# Mutating an antibody against a Bacteroidales AAA-ATPase-like protein

The target is an AAA-ATPase-like domain-containing protein from Bacteroidales, possibly just one domain of it.

Target sequence: MDCIVETPDYIYIFEFKLDGTADEALRQIEEKGYARPYESDERTLYKIGVSFSSQTGTIDGWKMQG

The site spans a helix, neighbouring strands and nearby loops. Our binder is an antibody Fv.

Starting design: VH: QVQLKQSGPGLVQPSQSLSITCTVSGFTSTSYEDHWVRQSPGKGLEWLGVIFTDGSTDYNTPFTSRLSINKDNSKSQVFFKMNSLQSNDTAIYYCARLTQSFEETNTYWGQGTLVTVSA VL: DILLTQSPVILSVSPGERVSFSCRASQSINDDLHWYQQRTNGSPRLLIKYASTLVDGIPSRFSGSGSGTDFTLSINSVESEDIADYYCQQDYKFPYTFGAGTKLELK

Computed backbone of the complex, before any changes:
Amino acid sequence: MDCIVETPDYIYIFEFKLDGTADEALRQIEEKGYARPYESDERTLYKIGVSFSSQTGTIDGWKMQG
Amino acid sequence: QVQLKQSGPGLVQPSQSLSITCTVSGFTSTSYEDHWVRQSPGKGLEWLGVIFTDGSTDYNTPFTSRLSINKDNSKSQVFFKMNSLQSNDTAIYYCARLTQSFEETNTYWGQGTLVTVSA
Amino acid sequence: DILLTQSPVILSVSPGERVSFSCRASQSINDDLHWYQQRTNGSPRLLIKYASTLVDGIPSRFSGSGSGTDFTLSINSVESEDIADYYCQQDYKFPYTFGAGTKLELK
């Protein structure tokens, strides 16, 4: 599940994984090409992988690139 | 307490295959990454690859043609196989849990398997 | 690949002295930099995670600092049990990489 947030200066691409890892989420952003529409964009782009735990019902990890 | 226990042979002839089994105990999370790292006098610590809970893998580029990581979740075992060993593959091979969560967590390493490739 | 350059190669100090280990990354890796200790015949042992967070069970004489590209591990009063090799490691992106290490020895 992905979410893209755009502001005047920044683009944030989030990928969320249930019972996975932040690395898996970041890998999916690359595999699905979610950043490609923005390759000519001058704004700073961040990719954020987020993992959830079904055991705790909360975020249990994240990693940012960009 | 989390423990990683490694098996496998220590002496391998050139061009043969290396197989190491890593057995993980004491870990209760359903989401994890099992990494493999080797350590040699010439190249130090080298990351080799990772297998995720779902069985997908990522391998370091120099090893993609000869490395295979598999697992059996029901037995908590990870299987490392590397083909076509040469003398410069002589190293200590480790399995490791390097995944870190939002909470502070440690990393866990196997005891290492010394693999010597005869000249 | 992200290169981690550790300096110096060898640190020779007397017991009780303060010592610092340097690690420089070839690109920004945020704070995704971790420090390991490895004693002779031992597996790597995590000391500091995320540049500055002390791992449970590690003595408080160890500390870490830095972000981006420049990182430092410090021991504020070296003890004989600290004789080991020290490595930095990044998990910002695959492939994970390690520094070449710094050997700590006592005079």

Numbering is sequential along each chain. Binder residues are marked VH or VL, and unmarked residues are the target's. Structures and effects on binding are all computed predictions, not measurements. Each round mutates the running best and is compared with it.

## Round 1: VL p.Tyr92Glu

Q: Does VL p.Tyr92Glu strengthen or weaken the complex?

A: It is predicted to weaken it sharply. In CDR-L3, VL Tyr92 rests against Gln65, bonds to it through its own backbone and hydrogen-bonds to the Gly66 backbone. The glutamate variant cannot be placed reliably, suggesting that negative charge is unwelcome here.

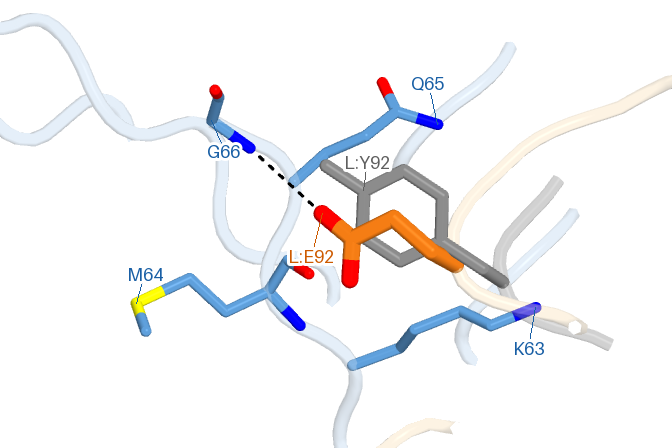
VL p.Tyr92Glu beside Lys63 to Gly66, with the old side chain gray, the new one orange and the target blue. These views use one predicted model apiece and draw its polar contacts as dashes; the text follows the consensus of the predictions, so the two can differ.

## Round 2: VH p.Thr30Ser

Q: True or false: VH p.Thr30Ser makes a weaker binder.

A: False; predicted binding hardly shifts. This CDR-H1 threonine only grazes Asp19 and Gln55. Serine hydrogen-bonds to Asp19, perhaps too peripherally to matter, and is not kept.

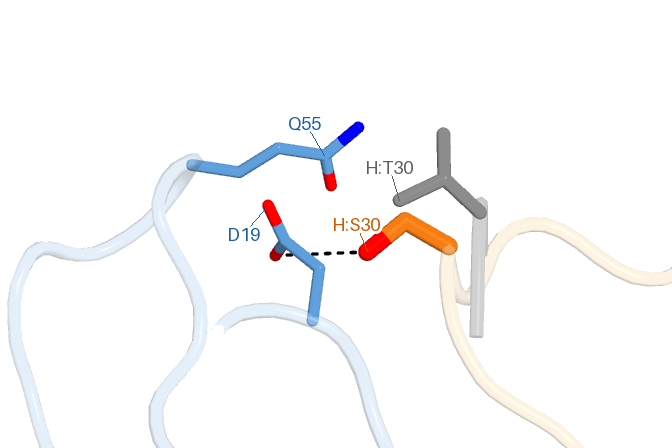
VH p.Thr30Ser near Asp19 and Gln55.

## Round 3: VL p.Tyr92Asn

Q: Does the VL p.Tyr92Asn variant enhance binding?

A: Yes, predicted binding improves, making this the running best. Asparagine gives up the ring's packing and the Gly66 bond, keeps the backbone bond to Gln65 and hydrogen-bonds to the Met64 backbone. A short, neutral amide seems to suit this strand.

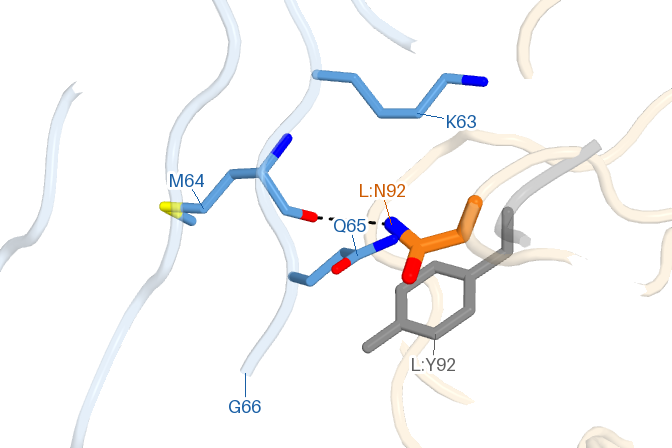
VL p.Tyr92Asn alongside Lys63 to Gly66.

## Round 4: VH p.Glu33Asn

Q: Does VH p.Glu33Asn tighten or loosen the complex?

A: It loosens it greatly, in the prediction. VH Glu33, in CDR-H1, hydrogen-bonds to Thr21 and nestles against Thr21 and Asp23, despite sharing the latter's charge. With asparagine, no dependable pose emerges. The shorter side chain may fall short of Thr21.

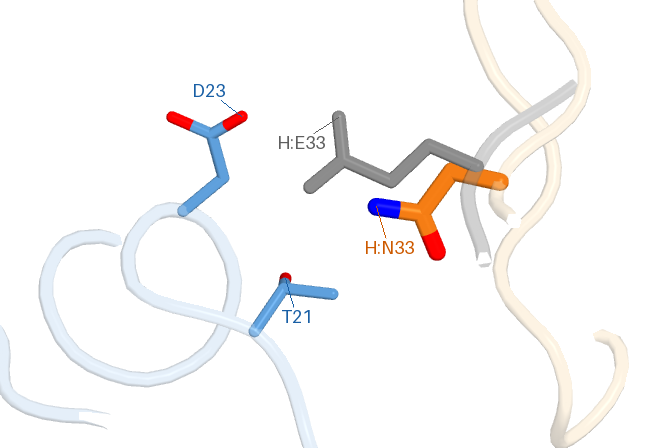
VH p.Glu33Asn overlaid on the earlier design's pose, near Thr21 and Asp23.

## Round 5: VL p.Lys93Arg

Q: True or false: VL p.Lys93Arg weakens binding.

A: False, it is predicted to bind more strongly and becomes the running best. Both lysine and arginine lie against Gln65 from CDR-L3, so the contacts leave the gain unexplained.

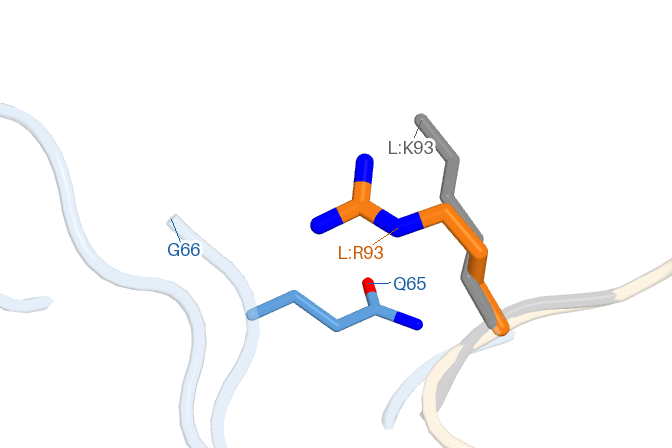
VL p.Lys93Arg near Gln65 and Gly66.

## Round 6: VH p.Glu33Lys

Q: Does the VH p.Glu33Lys variant improve binding?

A: No, predicted binding falls steeply. A positive charge could in principle complement Asp23, yet the variant has no trustworthy pose. Taken with asparagine, this suggests that glutamate's fit against Thr21 outweighs any repulsion.

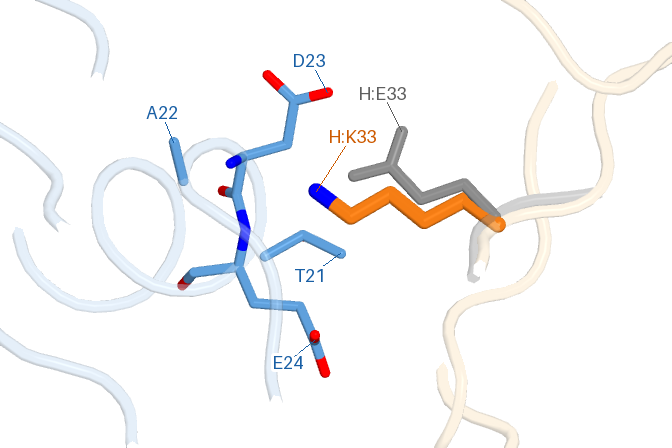
VH p.Glu33Lys overlaid on the earlier design's pose, beside Thr21 to Glu24.

## Round 7: VH p.Thr30Ala

Q: Does VH p.Thr30Ala strengthen or weaken the complex?

A: Neither, as modelled. The threonine has no lasting target contact in the running best, and alanine merely brushes Gln55. The hydroxyl looks dispensable, but with nothing gained, threonine stays.

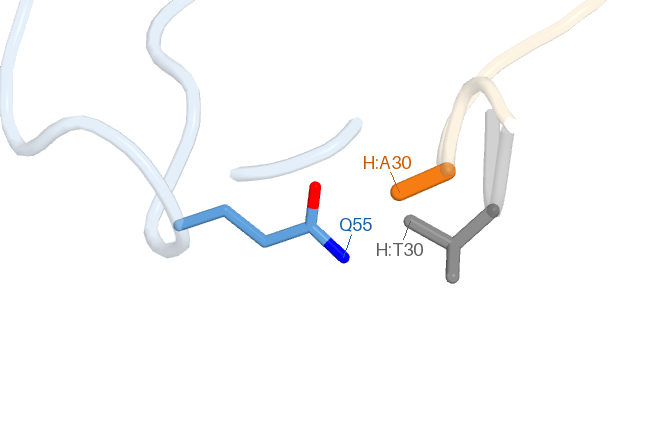
VH p.Thr30Ala near Gln55.

## Round 8: VL p.Asn92Gln

Q: True or false: VL p.Asn92Gln makes a weaker binder.

A: True, predicted binding drops. Glutamine keeps the bonds to Met64 and Gln65 and adds packing against Gln65. Elsewhere, VH Thr30 gains a hydrogen bond to Asp19, while VL Tyr96 loses one to Lys63. The longer amide may fit less comfortably, though the contacts offer no clear cause.

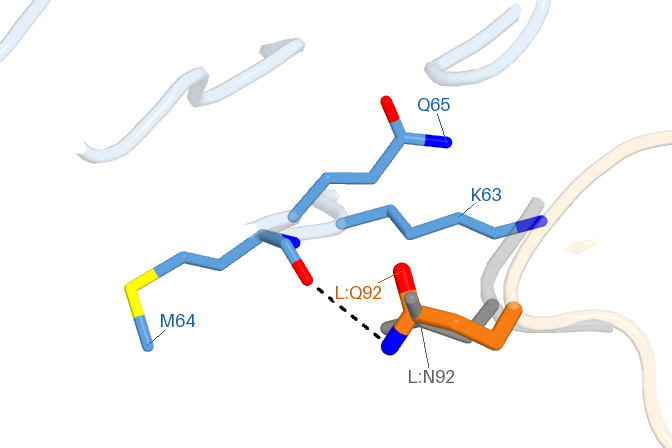
VL p.Asn92Gln beside Lys63, Met64 and Gln65.

## Round 9: VH p.Phe102Thr

Q: Does the VH p.Phe102Thr variant enhance binding?

A: No, computed binding is about the same, and phenylalanine stays. This CDR-H3 residue covers Ile59 through Trp62 and pairs backbone to backbone with Asp60. Threonine retains only the pairing and packing with Asp60, so the ring's wider reach appears optional.

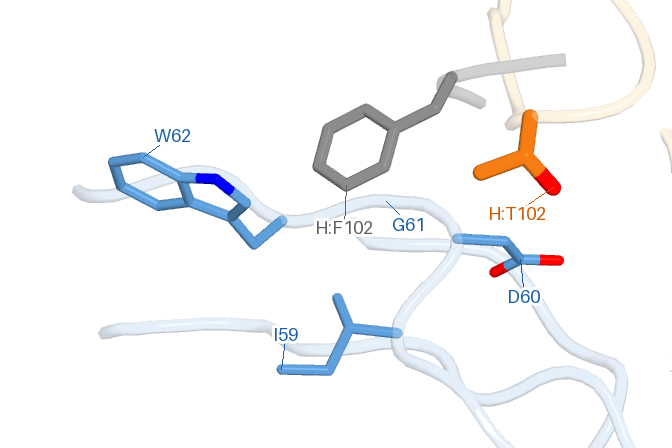
VH p.Phe102Thr beside Ile59 to Trp62.

## Round 10: VL p.Tyr96Arg

Q: Does VL p.Tyr96Arg firm up or weaken the complex?

A: The prediction is a far weaker complex. From CDR-L3, the tyrosine hydrogen-bonds to both acidic Asp23 and basic Lys63. Arginine forms a salt bridge with Asp23 but brings positive charge near Lys63.

Despite some new packing elsewhere, VL Asp91 now sits near the similarly charged Asp23, and the VH Ser56 bond to Arg27 and VL Asn92 bond to Met64 vanish. A neutral hydroxyl probably serves oppositely charged neighbours better.

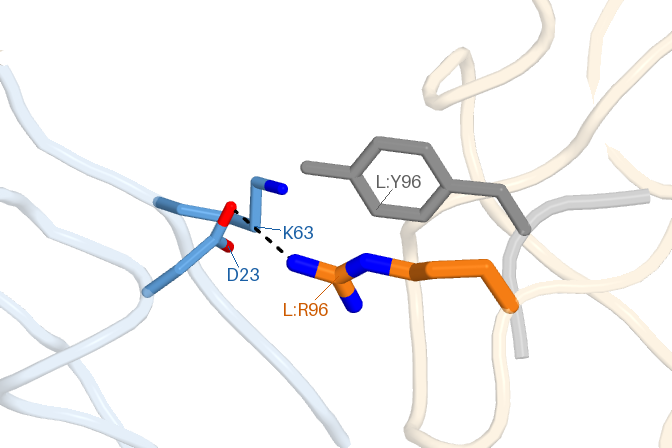
VL p.Tyr96Arg with Asp23 and Lys63.

## Round 11: VL p.Asp32Glu

Q: True or false: VL p.Asp32Glu weakens binding.

A: True, according to the prediction. The CDR-L1 aspartate only skims Lys63 and Met64. The longer glutamate presses against Lys63 without forming a salt bridge. Crowding is possible, but the contacts do not establish it.

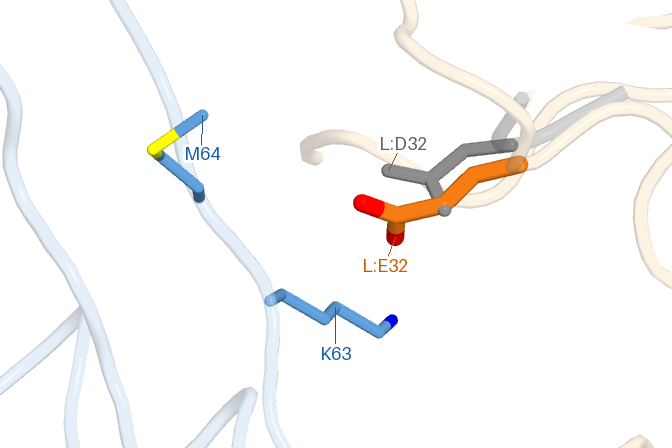
VL p.Asp32Glu near Lys63 and Met64.

## Round 12: VL p.Asp91Gly

Q: Does the VL p.Asp91Gly variant improve binding?

A: No, it reduces predicted binding. This CDR-L3 position keeps its backbone hydrogen bond to Lys63, but VH Ser101 loses touch with Asp60, and VH Phe102 with Ile59. Flexible glycine may leave the neighbouring loops less well supported.

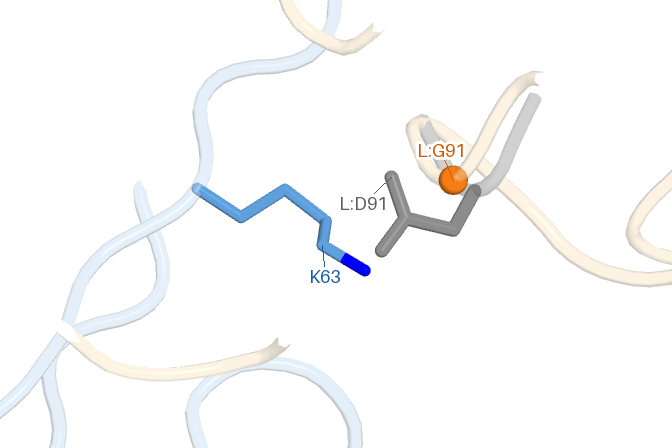
VL p.Asp91Gly beside Lys63.

## Round 13: VH p.Ser56Asp

Q: Does VH p.Ser56Asp strengthen or weaken the complex?

A: It strengthens the modelled complex and becomes the running best. In CDR-H2, serine's hydrogen bond to Arg27 becomes a salt bridge, joining that of VH Asp58. The added attraction apparently outweighs the nearby negative charge of Glu31 and the loss of VL Tyr96's bond to Lys63.

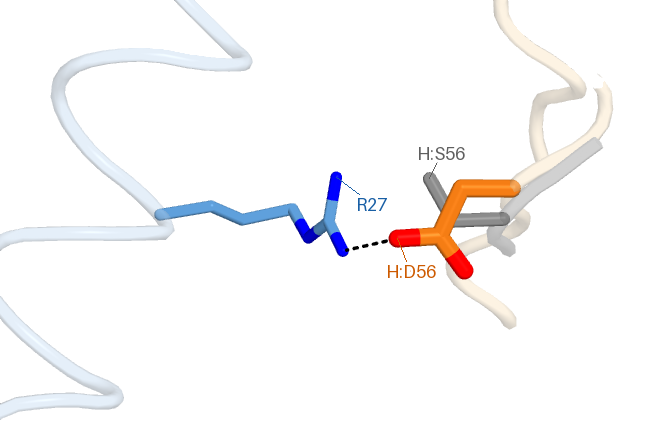
VH p.Ser56Asp beside Arg27.

## Round 14: VH p.Phe102Glu

Q: True or false: VH p.Phe102Glu makes a weaker binder.

A: True, it is predicted to be weaker. Glutamate loses the packing along Ile59 to Trp62 and the backbone pairing that threonine preserved, perhaps because Asp60 repels it. Added hydrogen bonds from VH Ser101 to the Asp60 backbone and VL Tyr96 to Lys63 do not compensate.

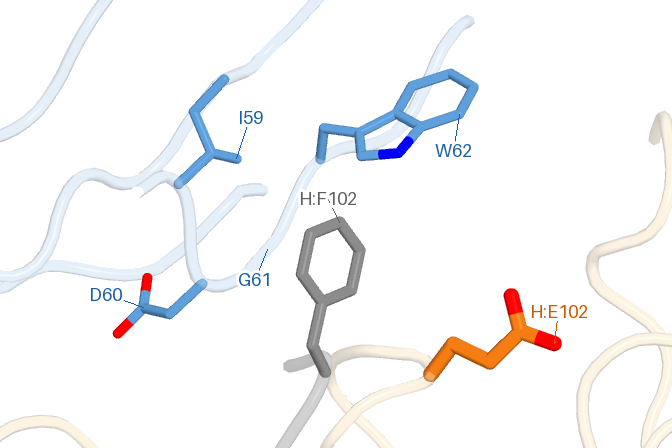
VH p.Phe102Glu near Ile59 to Trp62.

## Round 15: VH p.Glu104Thr

Q: Does the VH p.Glu104Thr variant enhance binding?

A: No, computed binding declines. Neither residue holds a contact with the target, and VL Tyr96 even regains its bond to Lys63. The contacts cannot explain this, though an effect on the shape of CDR-H3 is conceivable.

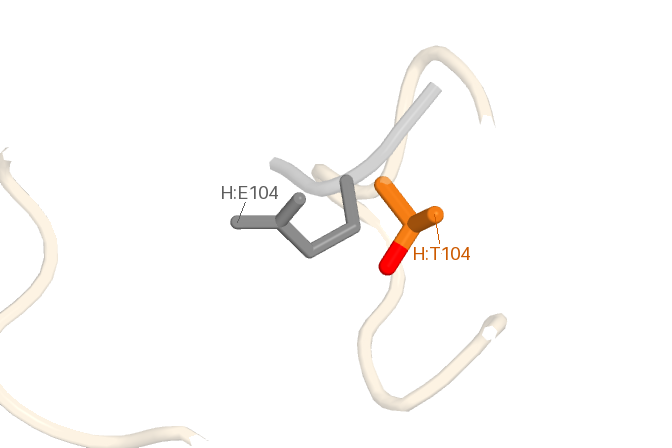
VH p.Glu104Thr, with no target residue close enough to draw.

## The final design

The overall best carries VH p.Ser56Asp and VL p.Tyr92Asn/p.Lys93Arg. Its interface is modelled with confidence, and its predicted binding is far better than the starting design's.

Final design: VH: QVQLKQSGPGLVQPSQSLSITCTVSGFTSTSYEDHWVRQSPGKGLEWLGVIFTDGDTDYNTPFTSRLSINKDNSKSQVFFKMNSLQSNDTAIYYCARLTQSFEETNTYWGQGTLVTVSA VL: DILLTQSPVILSVSPGERVSFSCRASQSINDDLHWYQQRTNGSPRLLIKYASTLVDGIPSRFSGSGSGTDFTLSINSVESEDIADYYCQQDNRFPYTFGAGTKLELK

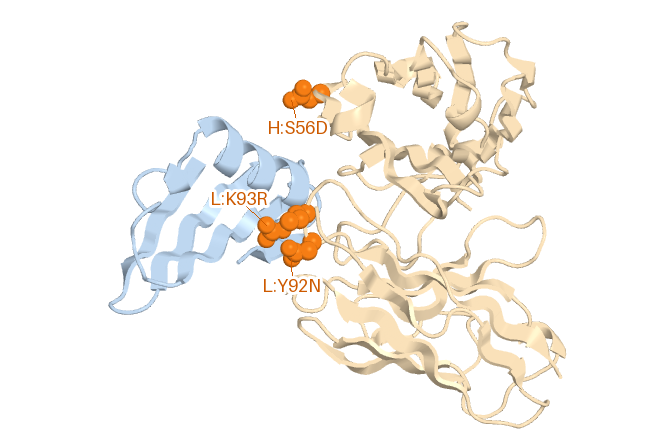
The final complex, with the target pale blue, the binder pale orange and the mutated side chains as orange spheres.

## What this target wants

Around the helix, the predictions favor glutamate at VH 33 to reach Thr21, and aspartate at VH 56 to join VH Asp58 at Arg27. VH Phe52 and VL Phe94 also cover this helix, though neither is tested. Between Asp23 and Lys63, neutral tyrosine is preferred at VL 96.

Along the strands, they favor a short amide at VL 92, arginine at VL 93 against Gln65, and an uncharged residue at VH 102 that preserves backbone pairing with Asp60. VH 30 tolerates serine or alanine.

The predictions argue against glutamate at VL 92 or VH 102, glutamine at VL 92, arginine at VL 96, and asparagine or lysine at VH 33. They also favor retaining VL Asp32, VL Asp91 and VH Glu104, whose side chains seem to matter more than their contacts suggest.